The target, the HTH-type transcriptional regulator HmrR from Rhizobium leguminosarum bv. viciae: MNIGEASERSGLPSKTIRYYEDIGLIRPERGGNGYRDYAATDVHKLRFLQRSRGLGFSVEECRQLLALYEDKDRASADVRDIAQTKLTEIDRKIRELTELRRTLEHLVHACHGNDRPDCPILEELSDGA

The starting design, a 63-residue minibinder: GRSISDYSREELRELARAFLDKYFDDDDDDDDDDAAVEDVVDILEDLGDDYFDNFLDRFFGIN

The predicted pose of the binder on its target:
Amino acid sequence: MNIGEASERSGLPSKTIRYYEDIGLIRPERGGNGYRDYAATDVHKLRFLQRSRGLGFSVEECRQLLALYEDKDRASADVRDIAQTKLTEIDRKIRELTELRRTLEHLVHACHGNDRPDCPILEELSDGA
Amino acid sequence: GRSISDYSREELRELARAFLDKYFDDDDDDDDDDAAVEDVVDILEDLGDDYFDNFLDRFFGIN
Repeated sequence: MNIGEASERSGLPSKTIRYYEDIGLIRPERGGNGYRDYAATDVHKLRFLQRSRGLGFSVEECRQLLALYEDKDRASADVRDIAQTKLTEIDRKIRELTELRRTLEHLVHACHGNDRPDCPILEELSDGA
Repeated sequence: GRSISDYSREELRELARAFLDKYFDDDDDDDDDDAAVEDVVDILEDLGDDYFDNFLDRFFGIN
């Protein structure tokens, strides 16, 4: 299929797909007309990349997961380990964002949102480095 | 070597757009170029300073 159809089926912009080829995440064949010819397996990899990057996997993690995707006999344990590490990172980020949200919520409740010259939100932000 | 931290996100968007326009302009792509620009910037930040320095040399030839 052409790049326009691959873009539609993967949910990635066509230029993103081309850049993924440039950095070695995918390697589509060239058709007889010189244009890229995307196989079903290429579209599967592109959909995988769209979802994984959206979940916050790094480019290097995506390379590792794609390599394991192509080695079906060995994929399960190694994929699980990479995913587990990412879950731990996500849990840490959730905790940090939760703390940030609680801090901002407290500052918002302390701020009257009126014409007063002093506002705790501005004071806390101006004291930050 | 050039460091990606020396560039604002807006500057990185400009570089990514120029890169995409110059090297992928023969793909008369109707997709949202803003989304592709963000994807390129995210990848530049993810791959780090060595890749970014080589990206500038390879696609822009600037020092």

The site was mostly helical. Target Tyr19, Tyr20, Ile23 and Val59 formed a largely hydrophobic patch, flanked by the basic Lys15, Arg18 and Arg53. The binder laid its second helix across this surface, with Val40, Ile43 and Leu47 on the patch, while loop residue Phe24 rested against target Lys15 and Arg18. All structures and binding outcomes here were computed, not measured.

Each trial altered the best design so far, the template. In the first, incorporating p.Phe24Tyr/p.Asp39Glu/p.Asp46Glu was predicted to boost affinity, and this became the template. Binder Tyr24 kept the old ring's contacts and added target Tyr19. On the second helix, Glu39 left target Thr16 for a hydrogen bond to Tyr20 and a salt bridge with Arg53, while binder Glu46 behaved much like the aspartate. Longer reach at 24 and 39 plausibly helped, though no change was isolated.

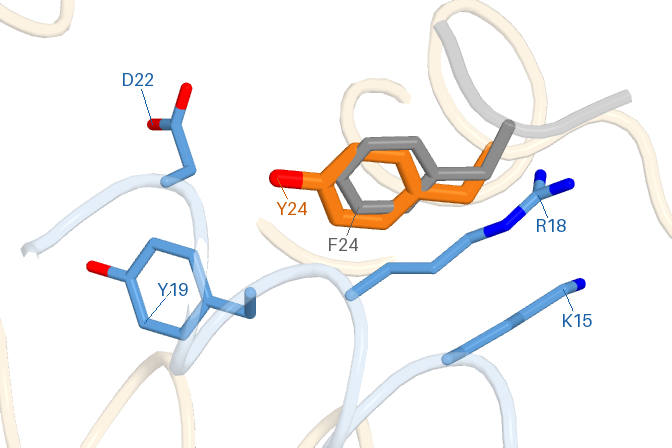
The p.Phe24Tyr change beside target Lys15, Arg18, Tyr19 and Asp22, with the old side chain gray, the new one orange and the target's residues blue. Throughout, dashed lines are the polar contacts of just the one model drawn; the text goes by what most predictions agree on, which may be fewer bonds.

Relative to the template, p.Asp42Thr was expected to bind about the same, and it was not kept. Either side chain at this second-helix position only grazed target Arg53, so the charge seemed dispensable.

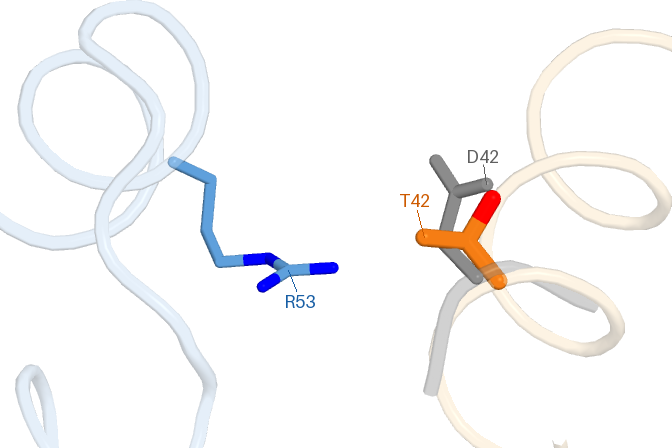
The p.Asp42Thr change beside target Arg53.

The p.Asp25Pro/p.Asp32Glu/p.Tyr51Phe changes left predicted affinity about level, and the template stood. Loop residue Pro25 gave up a marginal contact with target Arg18, and binder Glu32 still leaned on target Pro13. On the third helix, Phe51 lacked the hydroxyl that had bonded to target Tyr19, although binder Tyr24 gained a hydrogen bond to target Asp22.

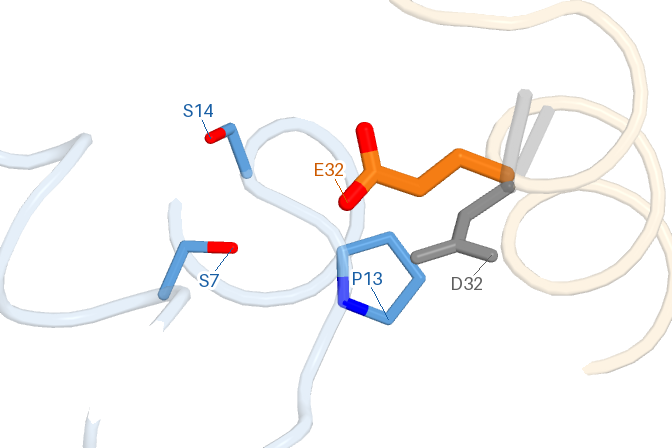
The p.Asp32Glu change beside target Ser7, Pro13 and Ser14.

The model suggested that p.Asp26Gln left affinity roughly where it was, so it was set aside. The binder's loop lost a salt bridge to target Arg18, but neighboring binder Asp25 formed one instead. Such an acidic loop could apparently substitute one carboxylate for another.

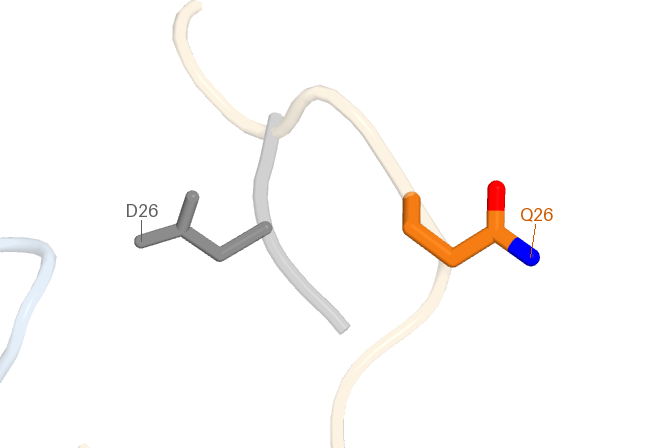
The p.Asp26Gln change, with no target residue near enough to draw.

Taken together, p.Glu46Asp/p.Leu47Phe/p.Phe59Leu appeared to favor binding slightly in the model, and all three were carried forward. Binder Phe47 lay against target Val59, a more natural hydrophobic partner than the Glu60 that leucine had touched. The shorter Asp46 held target Arg53 but lost Ser58 and the Val59 backbone, and third-helix Leu59 made no lasting contact. The ring may have outweighed those losses.

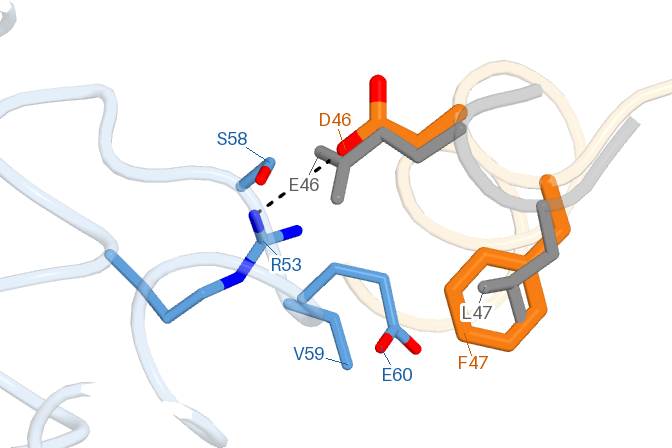
The p.Glu46Asp/p.Leu47Phe changes beside target Arg53, Ser58, Val59 and Glu60.

With p.Asp32Met/p.Phe47Leu/p.Tyr51Phe in place, computed binding was about the same, and the template stayed. Binder Met32 reached target Leu12 as well as Pro13, and binder Leu47 still met target Val59. Binder Phe51 traded its hydrogen bond for packing against target Tyr19 and Ile23. Small gains and losses may have cancelled.

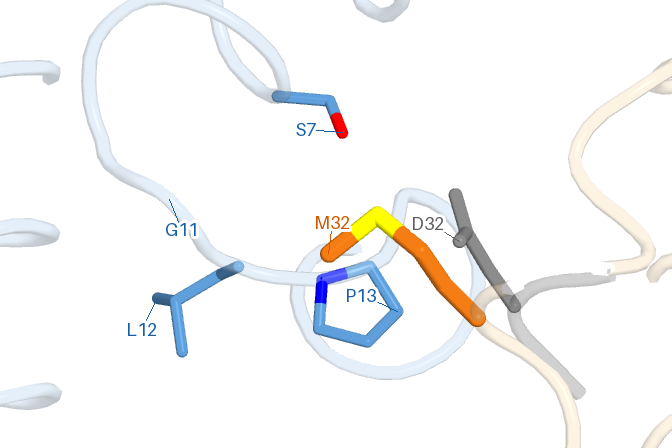
The p.Asp32Met change beside target Ser7, Gly11, Leu12 and Pro13.

Incorporating p.Asp33Tyr/p.Phe47Ile was predicted to reduce affinity, and the pair was dropped. Early in the second helix, Tyr33 stayed against target Lys15 without the salt bridge, while binder Ile47 scarcely reached target Val59. The branched isoleucine was perhaps too short to replace the ring, but the bulky tyrosine could also have contributed.

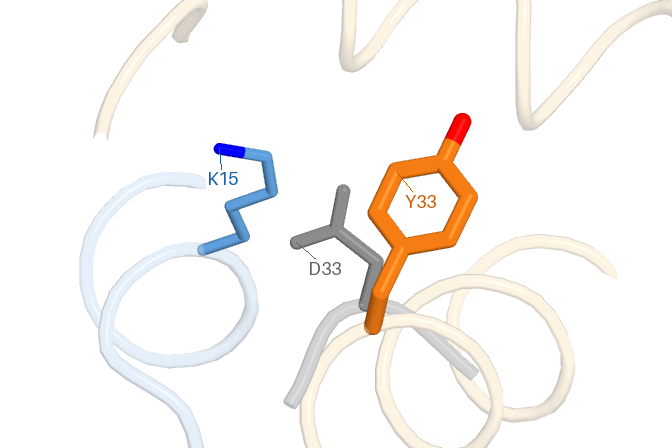
The p.Asp33Tyr change beside target Lys15.

Relative to the template, p.Tyr24Leu/p.Asp32Leu/p.Ile43Arg was expected to bind far worse and was discarded. The binder could no longer be placed reliably, so only the old contacts offered clues. Its Tyr24 had spanned target Lys15, Arg18 and Tyr19, its Asp32 had touched target Pro13, and its Ile43 had sat on target Tyr19 and Val59. Removing the ring and pushing a charge into the hydrophobic patch were both plausible causes.

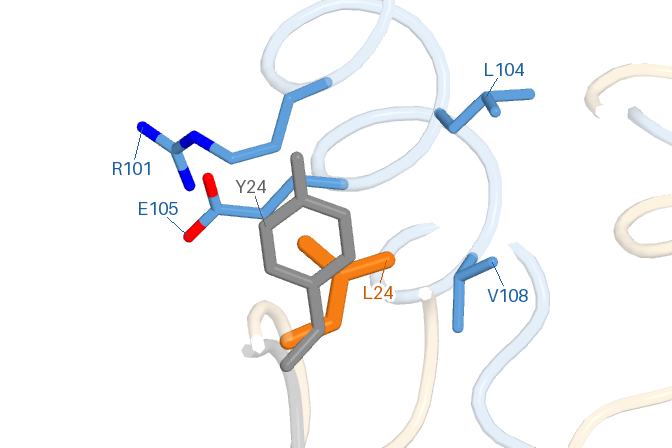
The p.Tyr24Leu change, with the old binder overlaid on the new pose, beside target Arg101, Leu104, Glu105 and Val108.

The p.Asp33Leu change slightly boosted predicted affinity and entered the template. Leucine gave up the salt bridge to target Lys15 but still packed against it, presumably along the lysine's methylene groups, and binder Ala36 shifted from that lysine to target Pro13. Leucine's preference for helices, or less crowding of negative charge in this stretch, might also have helped.

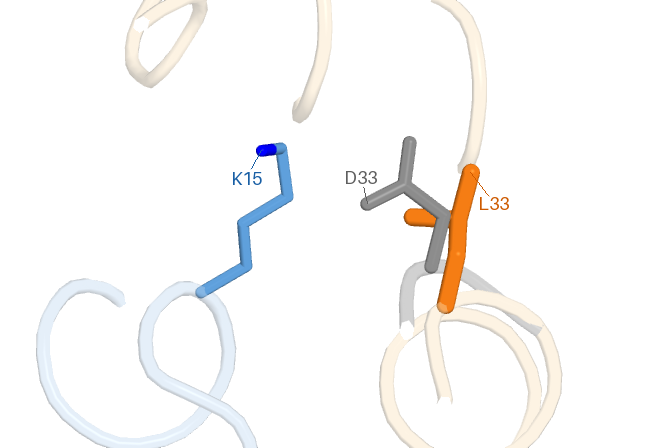
The p.Asp33Leu change beside target Lys15.

The model suggested that p.Asp46Lys/p.Arg58Tyr left affinity far lower, and neither was retained. No trustworthy pose emerged. Binder Lys46 would have brought positive charge near target Arg53, and replacing third-helix Arg58 removed the salt-bridge partner of target Asp22. Either could have spoiled the charge match.

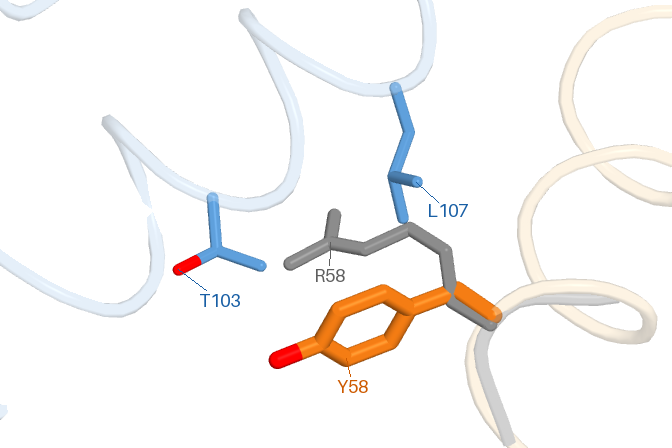
The p.Arg58Tyr change, with the old binder overlaid on the new pose, beside target Thr103 and Leu107.

As a set, p.Tyr24Trp/p.Asp26Gln/p.Glu39Gln appeared to disfavor modelled binding strongly and was rejected. The binder's position became uncertain. It had lost two acids that paired with target Arg18 and Arg53, and gained a larger loop ring. Since p.Asp26Gln alone had been tolerated earlier, suspicion fell on the other two changes or the combination.

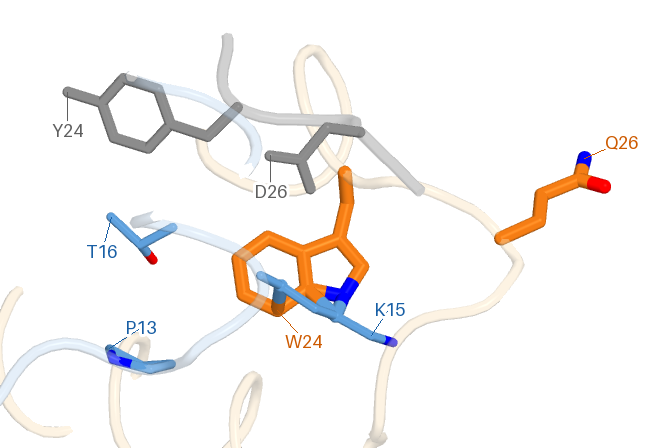
The p.Tyr24Trp/p.Asp26Gln changes, with the old binder overlaid on the new pose, beside target Pro13, Lys15 and Thr16.

With p.Asp30Glu/p.Asp46Glu/p.Tyr51Phe in place, predicted binding roughly matched that of the template, which was kept. Binder position 30 had no stable contact either way. Binder Glu46 engaged target Arg53, Ser58 and the Val59 backbone, where the aspartate had become marginal, but binder Phe51 lost the hydrogen bond to target Tyr19. These effects may have offset each other.

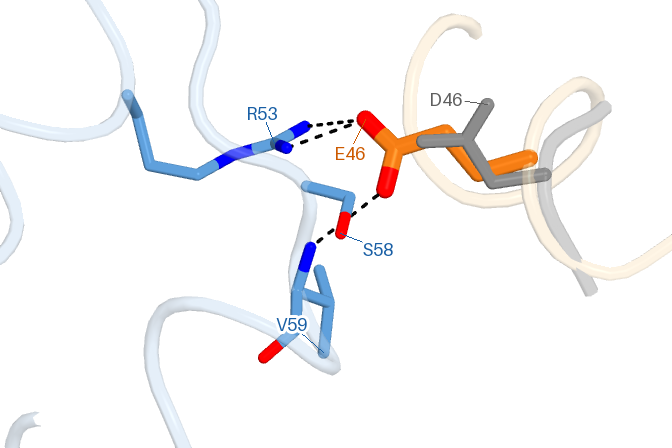
The p.Asp46Glu change beside target Arg53, Ser58 and Val59.

Incorporating p.Glu14Gln/p.Tyr24Phe/p.Glu39Asp was predicted to reduce affinity sharply, so the template stood. No dependable complex was found. First-helix Glu14 had made no regular contact, whereas binder Tyr24 had bonded to the target's Arg18 backbone, and binder Glu39 to target Tyr20 and Arg53. Yet the starting design had docked with both Phe24 and Asp39, so those contacts did not fully explain the drop.

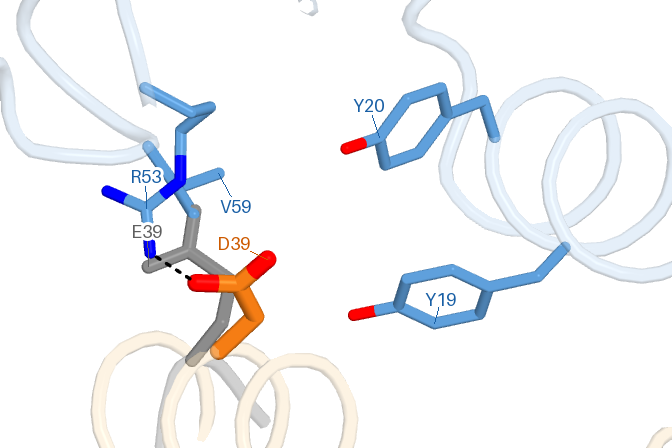
The p.Glu39Asp change, with the old binder overlaid on the new pose, beside target Tyr19, Tyr20, Arg53 and Val59.

Relative to the template, p.Tyr24Phe/p.Phe47Glu/p.Tyr51Phe was expected to bind much worse and went no further. The pose was too doubtful to interpret. The binder had lost two hydroxyls and swapped the ring covering target Val59 for a carboxylate, a poor partner for a hydrophobic side chain.

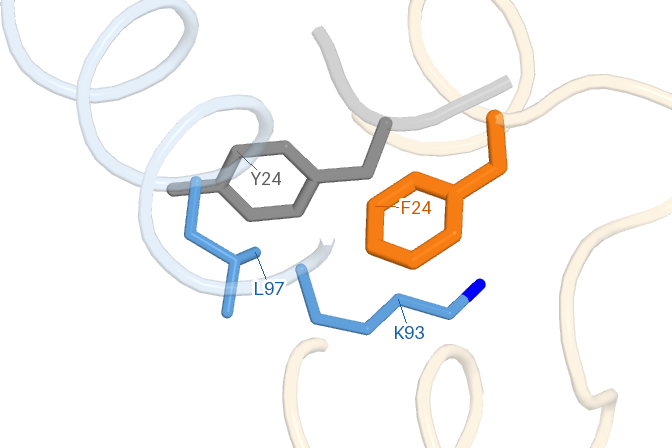
The p.Tyr24Phe change, with the old binder overlaid on the new pose, beside target Lys93 and Leu97.

The p.Tyr24Phe/p.Leu33Asp/p.Phe47Glu changes compromised computed affinity and were not adopted. Binder Phe24 still touched target Arg18 and Tyr19 but made neither of the tyrosine's hydrogen bonds, and binder Glu47 only brushed target Val59 and the like-charged Glu60. Binder Asp33 recovered its salt bridge with target Lys15, evidently without making up the difference.

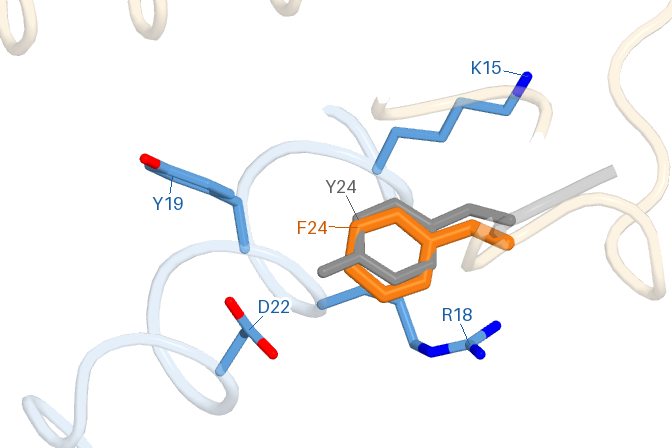
The p.Tyr24Phe change beside target Lys15, Arg18, Tyr19 and Asp22.

The model suggested that p.Tyr24Trp/p.Asp26Glu/p.Phe47Ser left affinity slightly lower, and the template remained. Binder Trp24 covered target Lys15, Arg18, Tyr19 and Asp22, though without the bond to the Arg18 backbone, and binder Glu26 preserved its salt bridge. The small Ser47 lost target Val59 altogether. Tryptophan could therefore be accommodated, and the cost may have come from the missing packing or hydrogen bond.

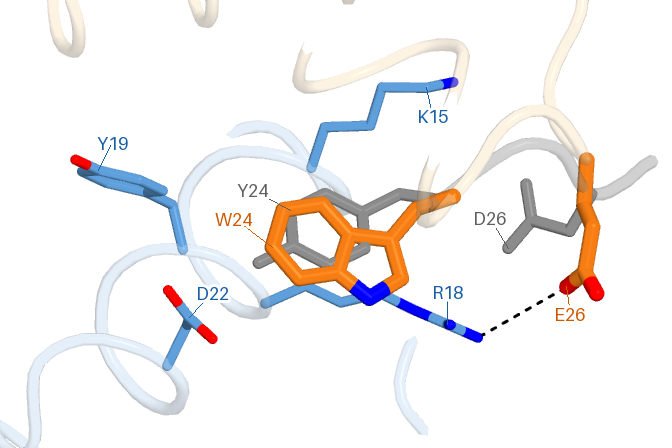
The p.Tyr24Trp/p.Asp26Glu changes beside target Lys15, Arg18, Tyr19 and Asp22.

Taken as a pair, p.Asp42Thr/p.Asp46Glu appeared to favor predicted binding slightly and became the template. Binder Thr42 stayed at the fringe of target Arg53. With one more methylene than aspartate, binder Glu46 formed a salt bridge with that arginine, touched target Ser58 and hydrogen-bonded to the target's Val59 backbone. The contacts pointed to Glu46, but it had brought no net gain alongside other changes in the twelfth trial, so any benefit seemed to depend on context.

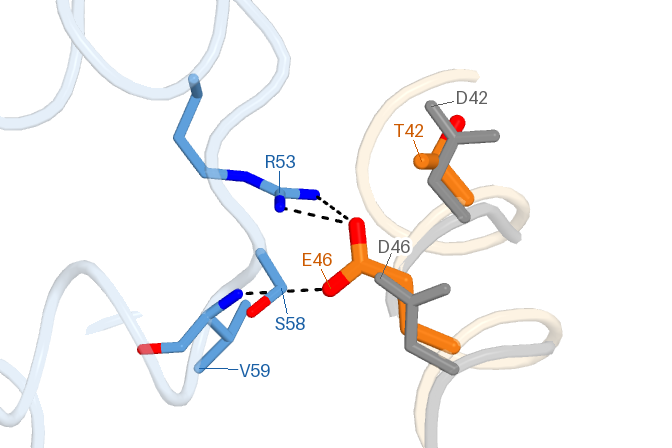
The p.Asp42Thr/p.Asp46Glu changes beside target Arg53, Ser58 and Val59.

With p.Tyr7Phe in place, modelled binding was about the same, and the change was not kept. Neither ring at this binder loop position made sustained contact with the target, so the hydroxyl presumably had little to offer.

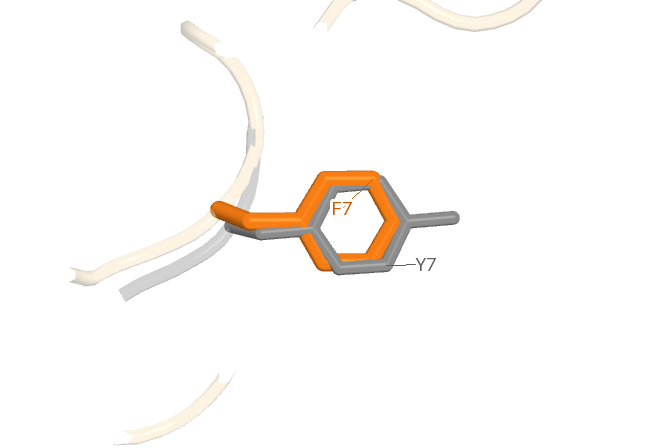
The p.Tyr7Phe change, with no target residue near enough to draw.

The best design came from the seventeenth trial: GRSISDYSREELRELARAFLDKYYDDDDDDDDLDAAVEEVVTILEEFGDDYFDNFLDRLFGIN

It carried p.Phe24Tyr/p.Asp33Leu/p.Asp39Glu/p.Asp42Thr/p.Asp46Glu/p.Leu47Phe and was predicted to bind far better than the start, with a confidently modelled interface.

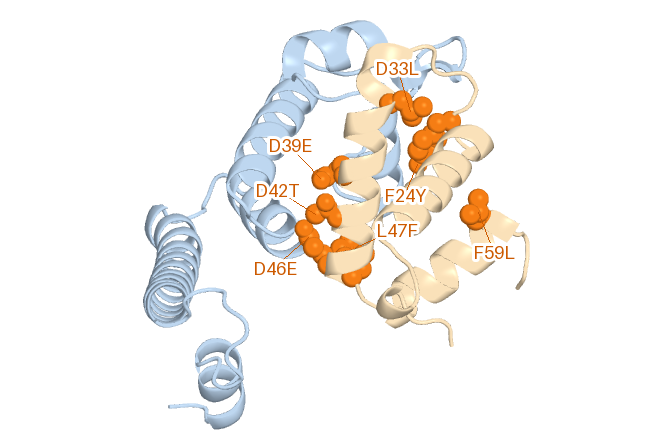
The final complex, with the target pale blue, the binder pale orange and side chains that differ from the start as orange spheres.

Overall, the predictions favored a hydrophobic center with charged partners around it. Binder Phe19, Val40, Ile43 and Phe47 covered target Tyr19, Ile23 and Val59. Binder position 24 suited an aromatic ring, preferably tyrosine, which could lie across target Lys15, Arg18 and Tyr19 while hydrogen-bonding, and leucine at 33 did slightly better than aspartate against target Lys15. Glutamates at binder 39 and 46 converged on target Arg53, loop acids met target Arg18, and binder Arg58 paired with target Asp22. Binder positions 7 and 42 tolerated the substitutions tried.

The predictions disfavored designs with a positive charge at binder 43 or 46, a small or acidic residue at 47, no ring at 24, or the loss of Glu39 or Arg58. Each of those warnings rested on changes made in combination.